Reading a nanobody interface with a MoaD/ThiS family protein

The target is a MoaD/ThiS family protein from Paenibacillaceae.

Target sequence: MRIEASVPGLLTDCTGGRAKFPLEADTLREALDRMFSDYPLLKRHVYNENGEVRKHVLLCYNKDNIDWLDDLDIPLRPGDKLFVMQLVSGG

Starting nanobody, numbered sequentially along the chain: QVQLQESGGGLVQAGGSLRLSCAASGRTDSIGIMGWFRQAPGKEREFVAAIKWSDGTTKYVDSVKGRFTISRDNSKNTVYLEMNSLKPEDTAVYYCGAAPPDVHHPRYADEYAYWGQGTQVTVSS

Backbone model:
């Protein structure tokens, strides 16, 4: 299954200069594993040393913050999107 | 300000059940997330479960999935933690916390602005 991944402009240096790029995967877990295997510098900006999404980063599957999802073995569907966003702390 | 009061802790045999309650009062319209954390002696406070106040979405730490259920009663501004199949490693002081709506990651204890005093849960082997 092919889906679109997106990163903010500040992180495009981590993704070969591309703000949007395709991923080939069957599940959300596989898509995340592939994205961060392909772009290890992106992984360092998204996850802390404990494997947790950093406080100032939002990682979304479609409209869902993945940090609220119980299970990442979700089957992907055509047109699904994966977003990395940076949050403004203190608001 | 928000005040949180836990209750329901106690001593229980392994395999047993307890139900914790956390009543919120004060400026409860400032709550976005309610969560349960626990702290065993000599360990860091760890995330157990959280509920998003706006829509009731829940999140659990893996070690309690299928055994613990977080729920809410909006009419009483109260959150519950139903604990089943308790194990000795669940022994800890359980703390209720509240975080504002702009917090997106329920697992980070330092994002919670308000805490209760804690309630002791002891599971005997």
């Amino acid at each position: 299954m092919r889906i679109e991944a997106s990163v903010p402009g500040l992180l495009t240096d981590c993704t070969g200069g591309r703000a949007k790029f395709p991923l080939e995967a069957d599940t959300l877990r596989e898509a995340l594993d592939r994205m961060f295997s392909d772009y290890p510098l992106l992984k360092r900006h998204v996850y802390n040393e404990n494997g947790e999404v950093r406080k100032h980063v939002l990682l979304c599957y479609n409209k869902d913050n993945i940090d609220w999802l119980d299970d990442l073995d979700i089957p992907l569907r055509p047109g699904d999107k994966l977003f990395v966003m940076q949050l403004v702390s203190g608001g | 300000q928000v005040q949180l009061q836990e209750s329901g802790g106690g001593l229980v045999q392994a395999g047993g059940s307890l139900r914790l309650s956390c009543a919120a009062s004060g400026r409860t319209d400032s709550i976005g997330i309610m969560g349960w954390f626990r702290q065993a002696p000599g360990k860091e406070r760890e995330f157990v479960a959280a509920i998003k106040w706006s829509d009731g979405t829940t999140k659990y730490v893996d070690s309690v999935k299928g055994r613990f259920t977080i729920s809410r009663d909006n009419s009483k501004n109260t959150v519950y933690l139903e604990m089943n199949s308790l194990k000795p490693e669940d022994t800890a002081v359980y703390y209720c916390g509240a975080a504002p709506p702009d917090v997106h990651h329920p697992r980070y204890a330092d994002e919670y602005a308000y805490w209760g005093q804690g309630t002791q849960v002891t599971v005997s082997s």

All structures and binding outcomes here are computed predictions, not measurements.

The first step makes two changes in the binder's CDR3, H105Y and P106F. Relative to the parent sequence, which is always the best design so far, they make the predicted interaction much weaker. Binder His105 hydrogen-bonds to target Asp67 and to the backbone of target Arg54 and Val57, while binder Pro106 rests against target Trp68. The variant has no reliable placement on the target. The larger rings may not fit, though we cannot tell which matters more.

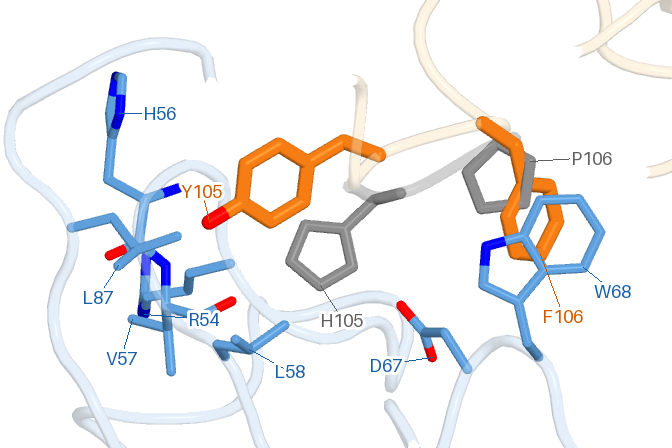
H105Y and P106F near target Arg54, Val57, Asp67 and Trp68, with old side chains in gray, new ones in orange and target residues in blue. The close-ups each come from a single predicted structure, whose polar contacts are dashed; the text follows the consensus of the predictions, so the two can differ.

Were the binder to take on I33F and K59D, the expected result would be a large loss of binding. Binder Ile33, in CDR1, touches target Trp68, and binder Lys59, in CDR2, hydrogen-bonds to the backbone of target Asp67 and Leu69. No convincing complex emerges for the variant. An aspartate would plausibly be repelled by target Asp67 and Asp70, and phenylalanine may also crowd the tryptophan.

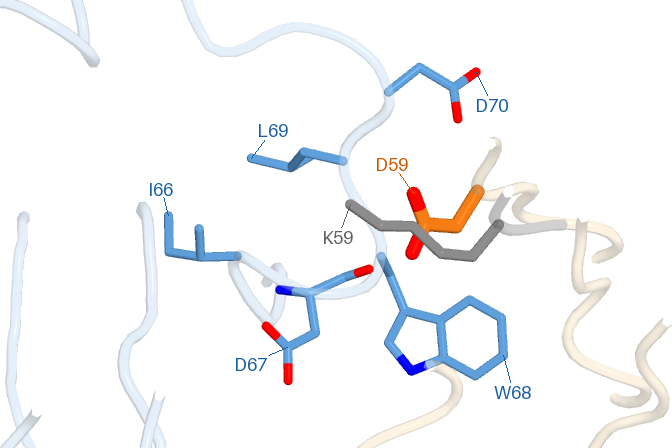
K59D beside the target stretch from Ile66 to Asp70.

For the variant with P106L and Y108Q, we expect binding far weaker than the parent's. In CDR3, Tyr108 hydrogen-bonds to target Asn48 and the backbone of target Val53, and lies against target Lys55. Glutamine can form hydrogen bonds but lacks the broad ring, and leucine gives up proline's restraint on the loop. Either could explain why the variant finds no settled position.

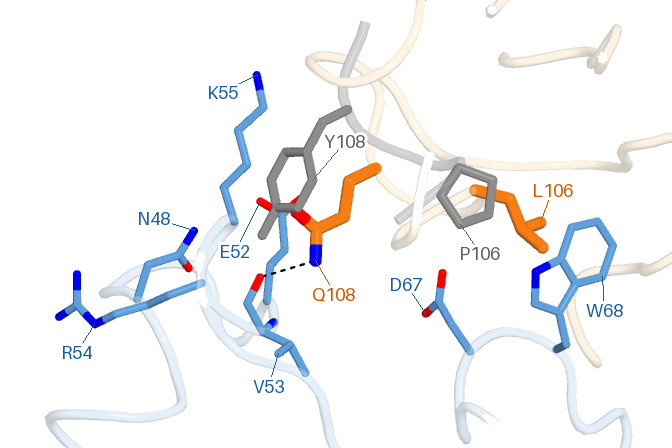
P106L and Y108Q with target Asn48, Val53, Lys55 and Trp68.

T57G and H104Y, compared with the parent sequence, are predicted to leave affinity about the same. Glycine in CDR2 loses most of the contact that binder Thr57 makes with target Trp68. The new CDR3 tyrosine still touches target Leu87 and also reaches target Leu58. Position 104 keeps its hydrogen bonds to target Asn65 and Trp68, which come from its backbone, and this may explain the tolerance. Neither change is kept.

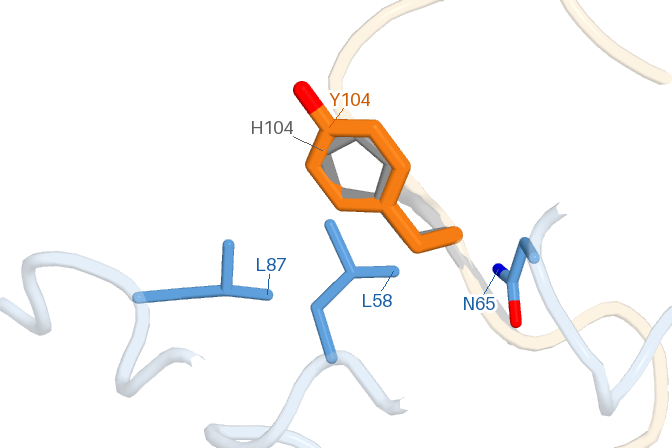
H104Y among target Leu58, Asn65 and Leu87.

The next step sets T58R and K59R against the parent sequence, and predicted binding comes out better. Binder position 58 only grazes target Trp68 and Asp70, before and after. Binder Arg59 retains the contact with target Trp68 and the hydrogen bond to the backbone of target Asp67, and exchanges the bond to target Leu69 for a salt bridge with target Asp70. Framework Lys65 of the binder gains a salt bridge to that aspartate too. Better charge pairing with this acidic loop is a likely reason, although the two changes are not tested separately. Both pass into the new parent.

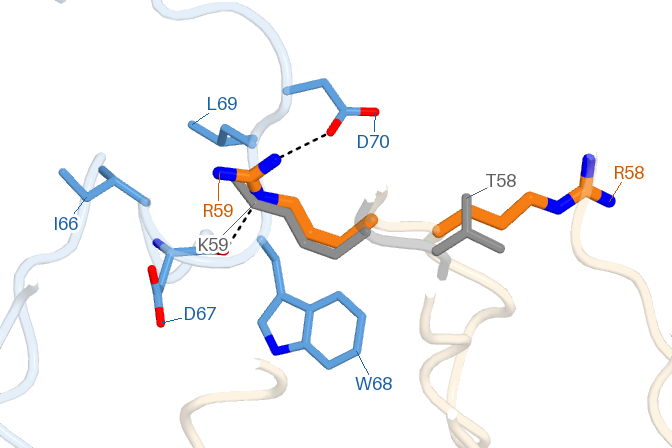
T58R and K59R alongside target Asp67, Trp68, Leu69 and Asp70.

Relative to this parent, P106K and R107L make the modelled interaction much weaker. Binder Arg107 lies against target Glu52 and forms a salt bridge with target Asp67, which leucine cannot do. Lysine meanwhile puts a flexible, charged chain where proline meets target Trp68. Both are plausible costs, but the variant's placement is too uncertain to show new contacts.

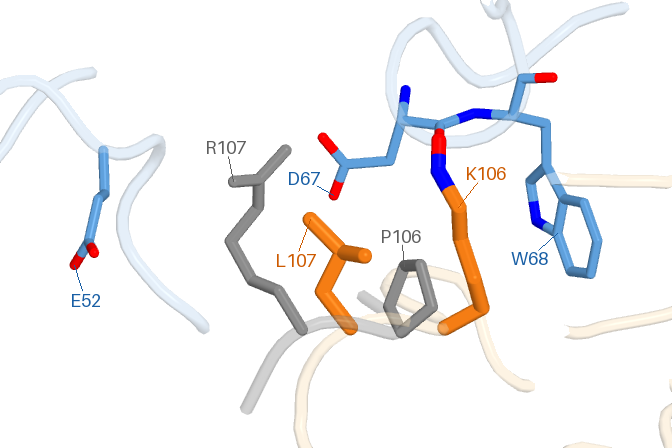
P106K and R107L near target Glu52, Asp67 and Trp68.

If the binder takes on R58V and H104L, the predicted result is essentially no change in binding. Binder Val58 stays at the margin, just brushing target Trp68. Binder Leu104 does what the histidine does in this parent, touching target Leu58 and Leu87 and bonding through its backbone to target Asn65 and Trp68. That hydrophobic patch appears to accept aromatic and aliphatic partners alike. The parent keeps Arg58 and His104.

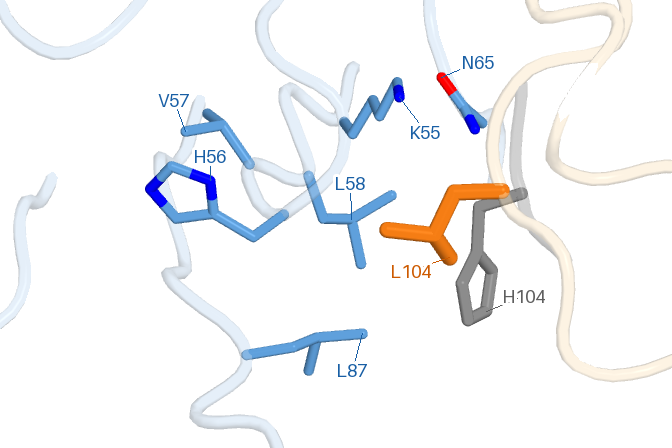
H104L with target Leu58, Asn65 and Leu87.

With A50F and R58Y, both in CDR2, we expect much weaker binding than the parent's. Binder Ala50 meets target Trp68 with only a methyl group for a side chain, and the variant cannot be placed with any assurance. Since position 58 is peripheral and has accommodated threonine, arginine and valine, crowding by Phe50 is the likelier explanation, though a cost from Tyr58 is not excluded.

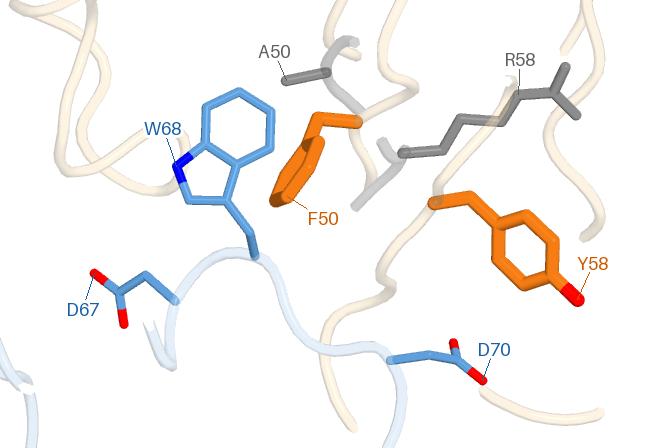
A50F and R58Y beside target Asp67, Trp68 and Asp70.

Compared with the parent sequence, R58K and H105D are predicted to reduce affinity sharply. Lysine is a conservative replacement at a marginal position. Binder His105, however, lies against target Val53 and Lys55 and bonds to target Asp67, so an aspartate here would bring two negative charges together. This remains an inference, because the variant yields no dependable bound structure.

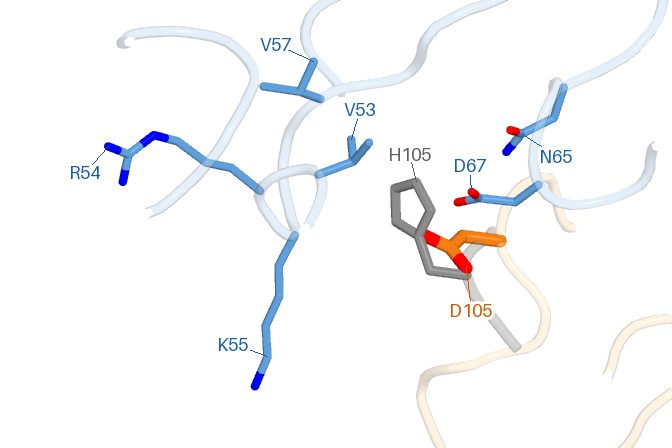
H105D among target Val53, Arg54, Lys55, Val57 and Asp67.

Weighing A50H and I51M against the parent gives far worse predicted binding. Binder Ile51 hardly reaches target Trp68, whereas its neighbor Ala50 sits directly against it. Once more a ring replaces that alanine and no clear binding arrangement is found. This suggests little spare room at position 50, although the methionine may contribute.

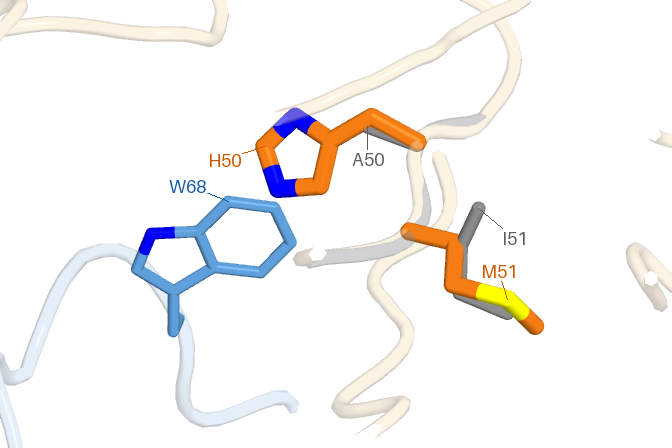
A50H and I51M near target Trp68, with the variant laid onto the parent's pose.

Relative to the parent sequence, I33V and I51A make the predicted interaction stronger. Both side chains shrink, yet their contacts look much the same: binder Val33 still leans on target Trp68, and binder Ala51 scarcely meets it. The gains appear elsewhere. Binder Val103 now lies against that tryptophan and hydrogen-bonds to it through its own backbone, and binder Arg59 picks up a bond to the backbone of target Leu69. Removing bulk may let the loops settle around the tryptophan, but the contacts at the changed positions do not explain the result. Both changes are carried forward.

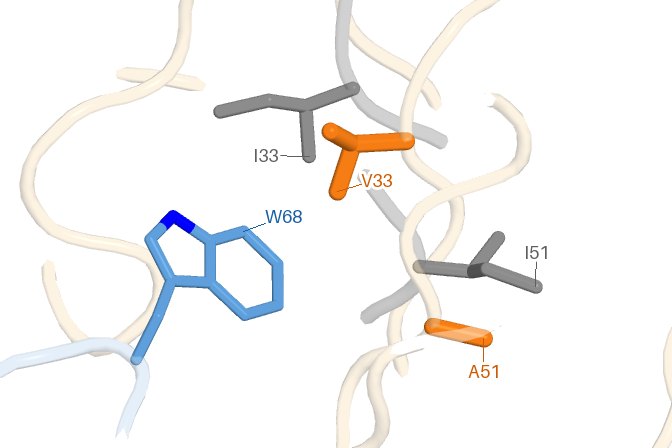
I33V and I51A with target Trp68.

Were the binder now to adopt P106E and D110E, we would predict a large loss of binding. In this parent, Pro106 touches target Asp67 and Trp68, and binder Asp110, also in CDR3, forms a salt bridge with target Lys55. The variant has no trustworthy pose. Glutamate at 106 would loosen the loop and set an acid beside target Asp67, while at 110 it preserves the charge but alters the reach.

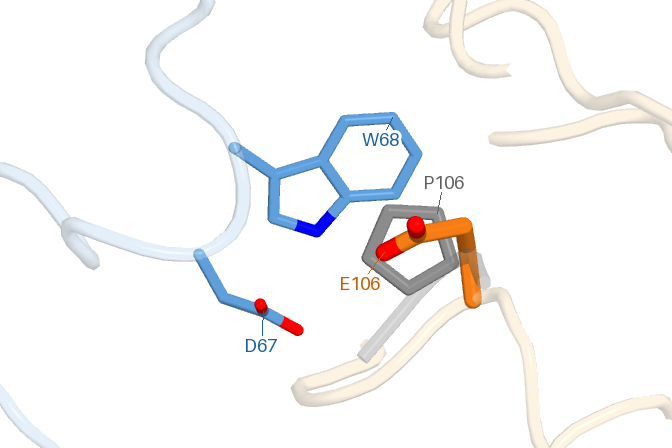
P106E next to target Asp67 and Trp68.

For the variant carrying T57R and R107Y, we expect stronger binding than the parent's. Binder Arg57 maintains contact with target Trp68 and adds a salt bridge to target Asp64. Binder Tyr107 still touches target Glu52, and in place of the old salt bridge it lies against target Asp67 and hydrogen-bonds to it, as well as to the backbone of target Val53.

The neighbors adjust. Binder Arg59 moves its salt bridge from target Asp70 to Asp67 and lets go of the backbone of target Leu69, while binder His105 loses a bond to the backbone of target Lys55. Target Asp67 thus keeps a positive partner while Asp64 gains one, which may outweigh the losses. The credit belongs to the pair, and both changes join the parent.

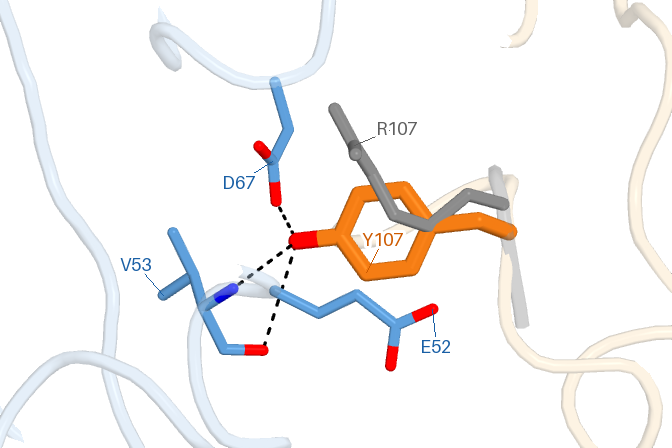
R107Y with target Glu52, Val53 and Asp67.

H105Y and P106E, compared with the updated parent, are predicted to lower affinity greatly. Binder His105 still bonds to target Asp67 and the backbone of target Arg54 and Val57, and binder Pro106 still meets target Trp68. With both replaced, no credible complex forms. The gains made elsewhere apparently cannot compensate for disturbing this part of CDR3.

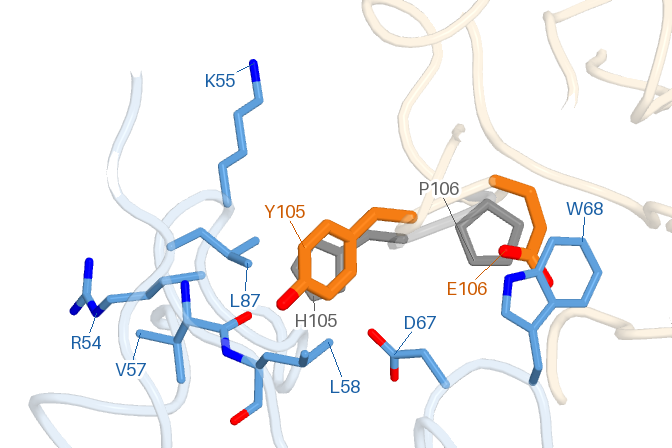
H105Y and P106E laid onto the parent's pose, near target Arg54, Val57, Asp67 and Trp68.

Set against the parent sequence, R59W and Y108Q come out far worse in computed binding. Tryptophan cannot reproduce the salt bridge from binder Arg59 to target Asp67. Glutamine removes the ring of binder Tyr108, which here rests on target Glu52 and Lys55. With no reliable placement to inspect, we cannot divide the loss between them.

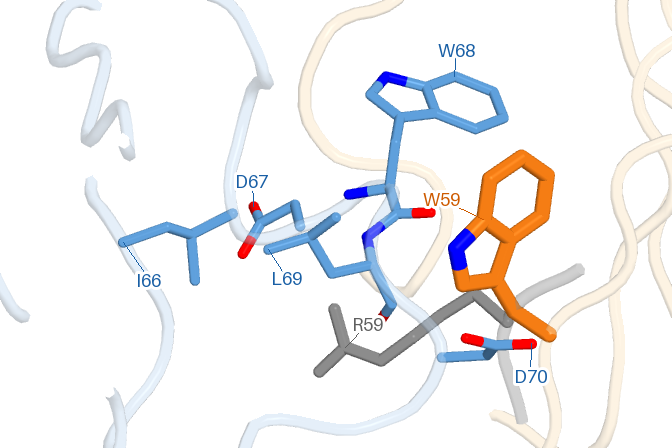
R59W beside target Asp67, Trp68 and Asp70.

Relative to the parent, R59H and D110R make the modelled interaction much weaker. Histidine is shorter than arginine and mostly neutral, so it is probably a poorer partner for target Asp67. Arginine at binder position 110 reverses the charge facing target Lys55. Salt bridges from both CDR2 and CDR3 are therefore at risk, and the variant's position on the target is unresolved.

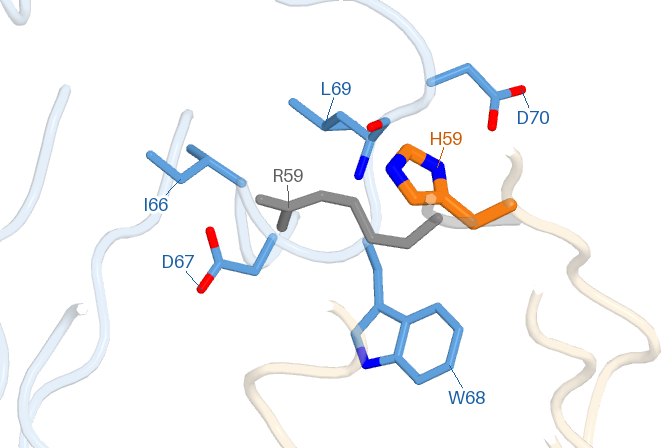
R59H along the target stretch from Ile66 to Asp70.

Should the binder take on Y107W and D110I, the predicted result is a large loss of binding. Here the new contacts can be read. Binder Trp107 still touches target Asp67, but loses the tyrosine's hydrogen bonds and its contact with target Glu52. Binder Ile110 hardly reaches target Lys55 and has no charge to pair with it. Binder Arg59 shifts its salt bridge back from target Asp67 to Asp70, and binder His105 regains its bond to the backbone of target Lys55. These adjustments seem insufficient to replace the lost polar contacts, and the parent stands.

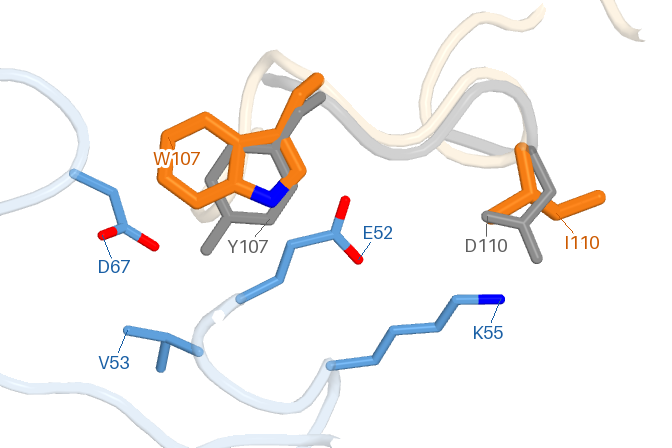
Y107W and D110I with target Glu52, Val53, Lys55 and Asp67.

The best design overall carries I33V, I51A, T57R, T58R, K59R and R107Y. It is predicted to bind far better than the starting nanobody, with moderate confidence in the modelled interface.

Final sequence: QVQLQESGGGLVQAGGSLRLSCAASGRTDSIGVMGWFRQAPGKEREFVAAAKWSDGRRRYVDSVKGRFTISRDNSKNTVYLEMNSLKPEDTAVYYCGAAPPDVHHPYYADEYAYWGQGTQVTVSS

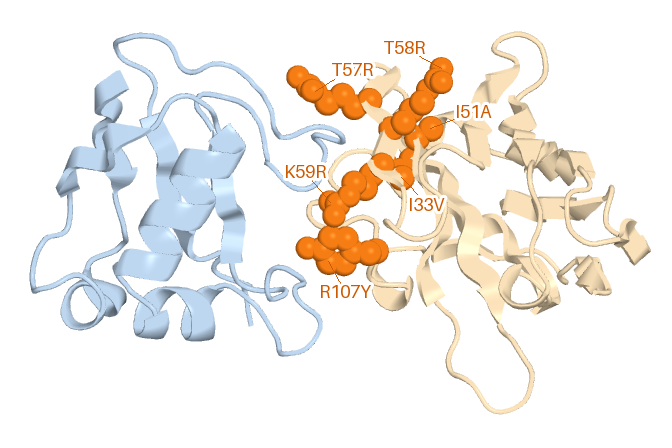
The whole final complex, with the target in pale blue, the binder in pale orange and side chains that differ from the start as orange spheres.

The predictions favor a binder that surrounds target Trp68 and answers the acidic residues near it. Binder Val33, Ala50, Lys52, Arg57, Arg59 and Pro106 all meet the tryptophan, and compact side chains appear preferable at 33 and 50, together with alanine at 51. Arginines at binder positions 57 and 59 pair with target Asp64 and Asp67. In CDR3, the favored set is His105 for hydrogen bonds to the target backbone and Asp67, proline at 106, tyrosines at 107 and 108 for both packing and hydrogen bonding, and aspartate at 110 opposite target Lys55. Binder position 104 is more permissive, accepting histidine, tyrosine or leucine, and position 58 makes little contact.

Because the changes come in pairs, warnings about single positions are inferences. With that caution, the predictions argue against rings at binder positions 33 and 50, acids at 59, 105 or 106, replacing His105, Pro106 or Tyr108, and giving up the positive charge at 59, the polar contacts at 107 or the negative charge at 110.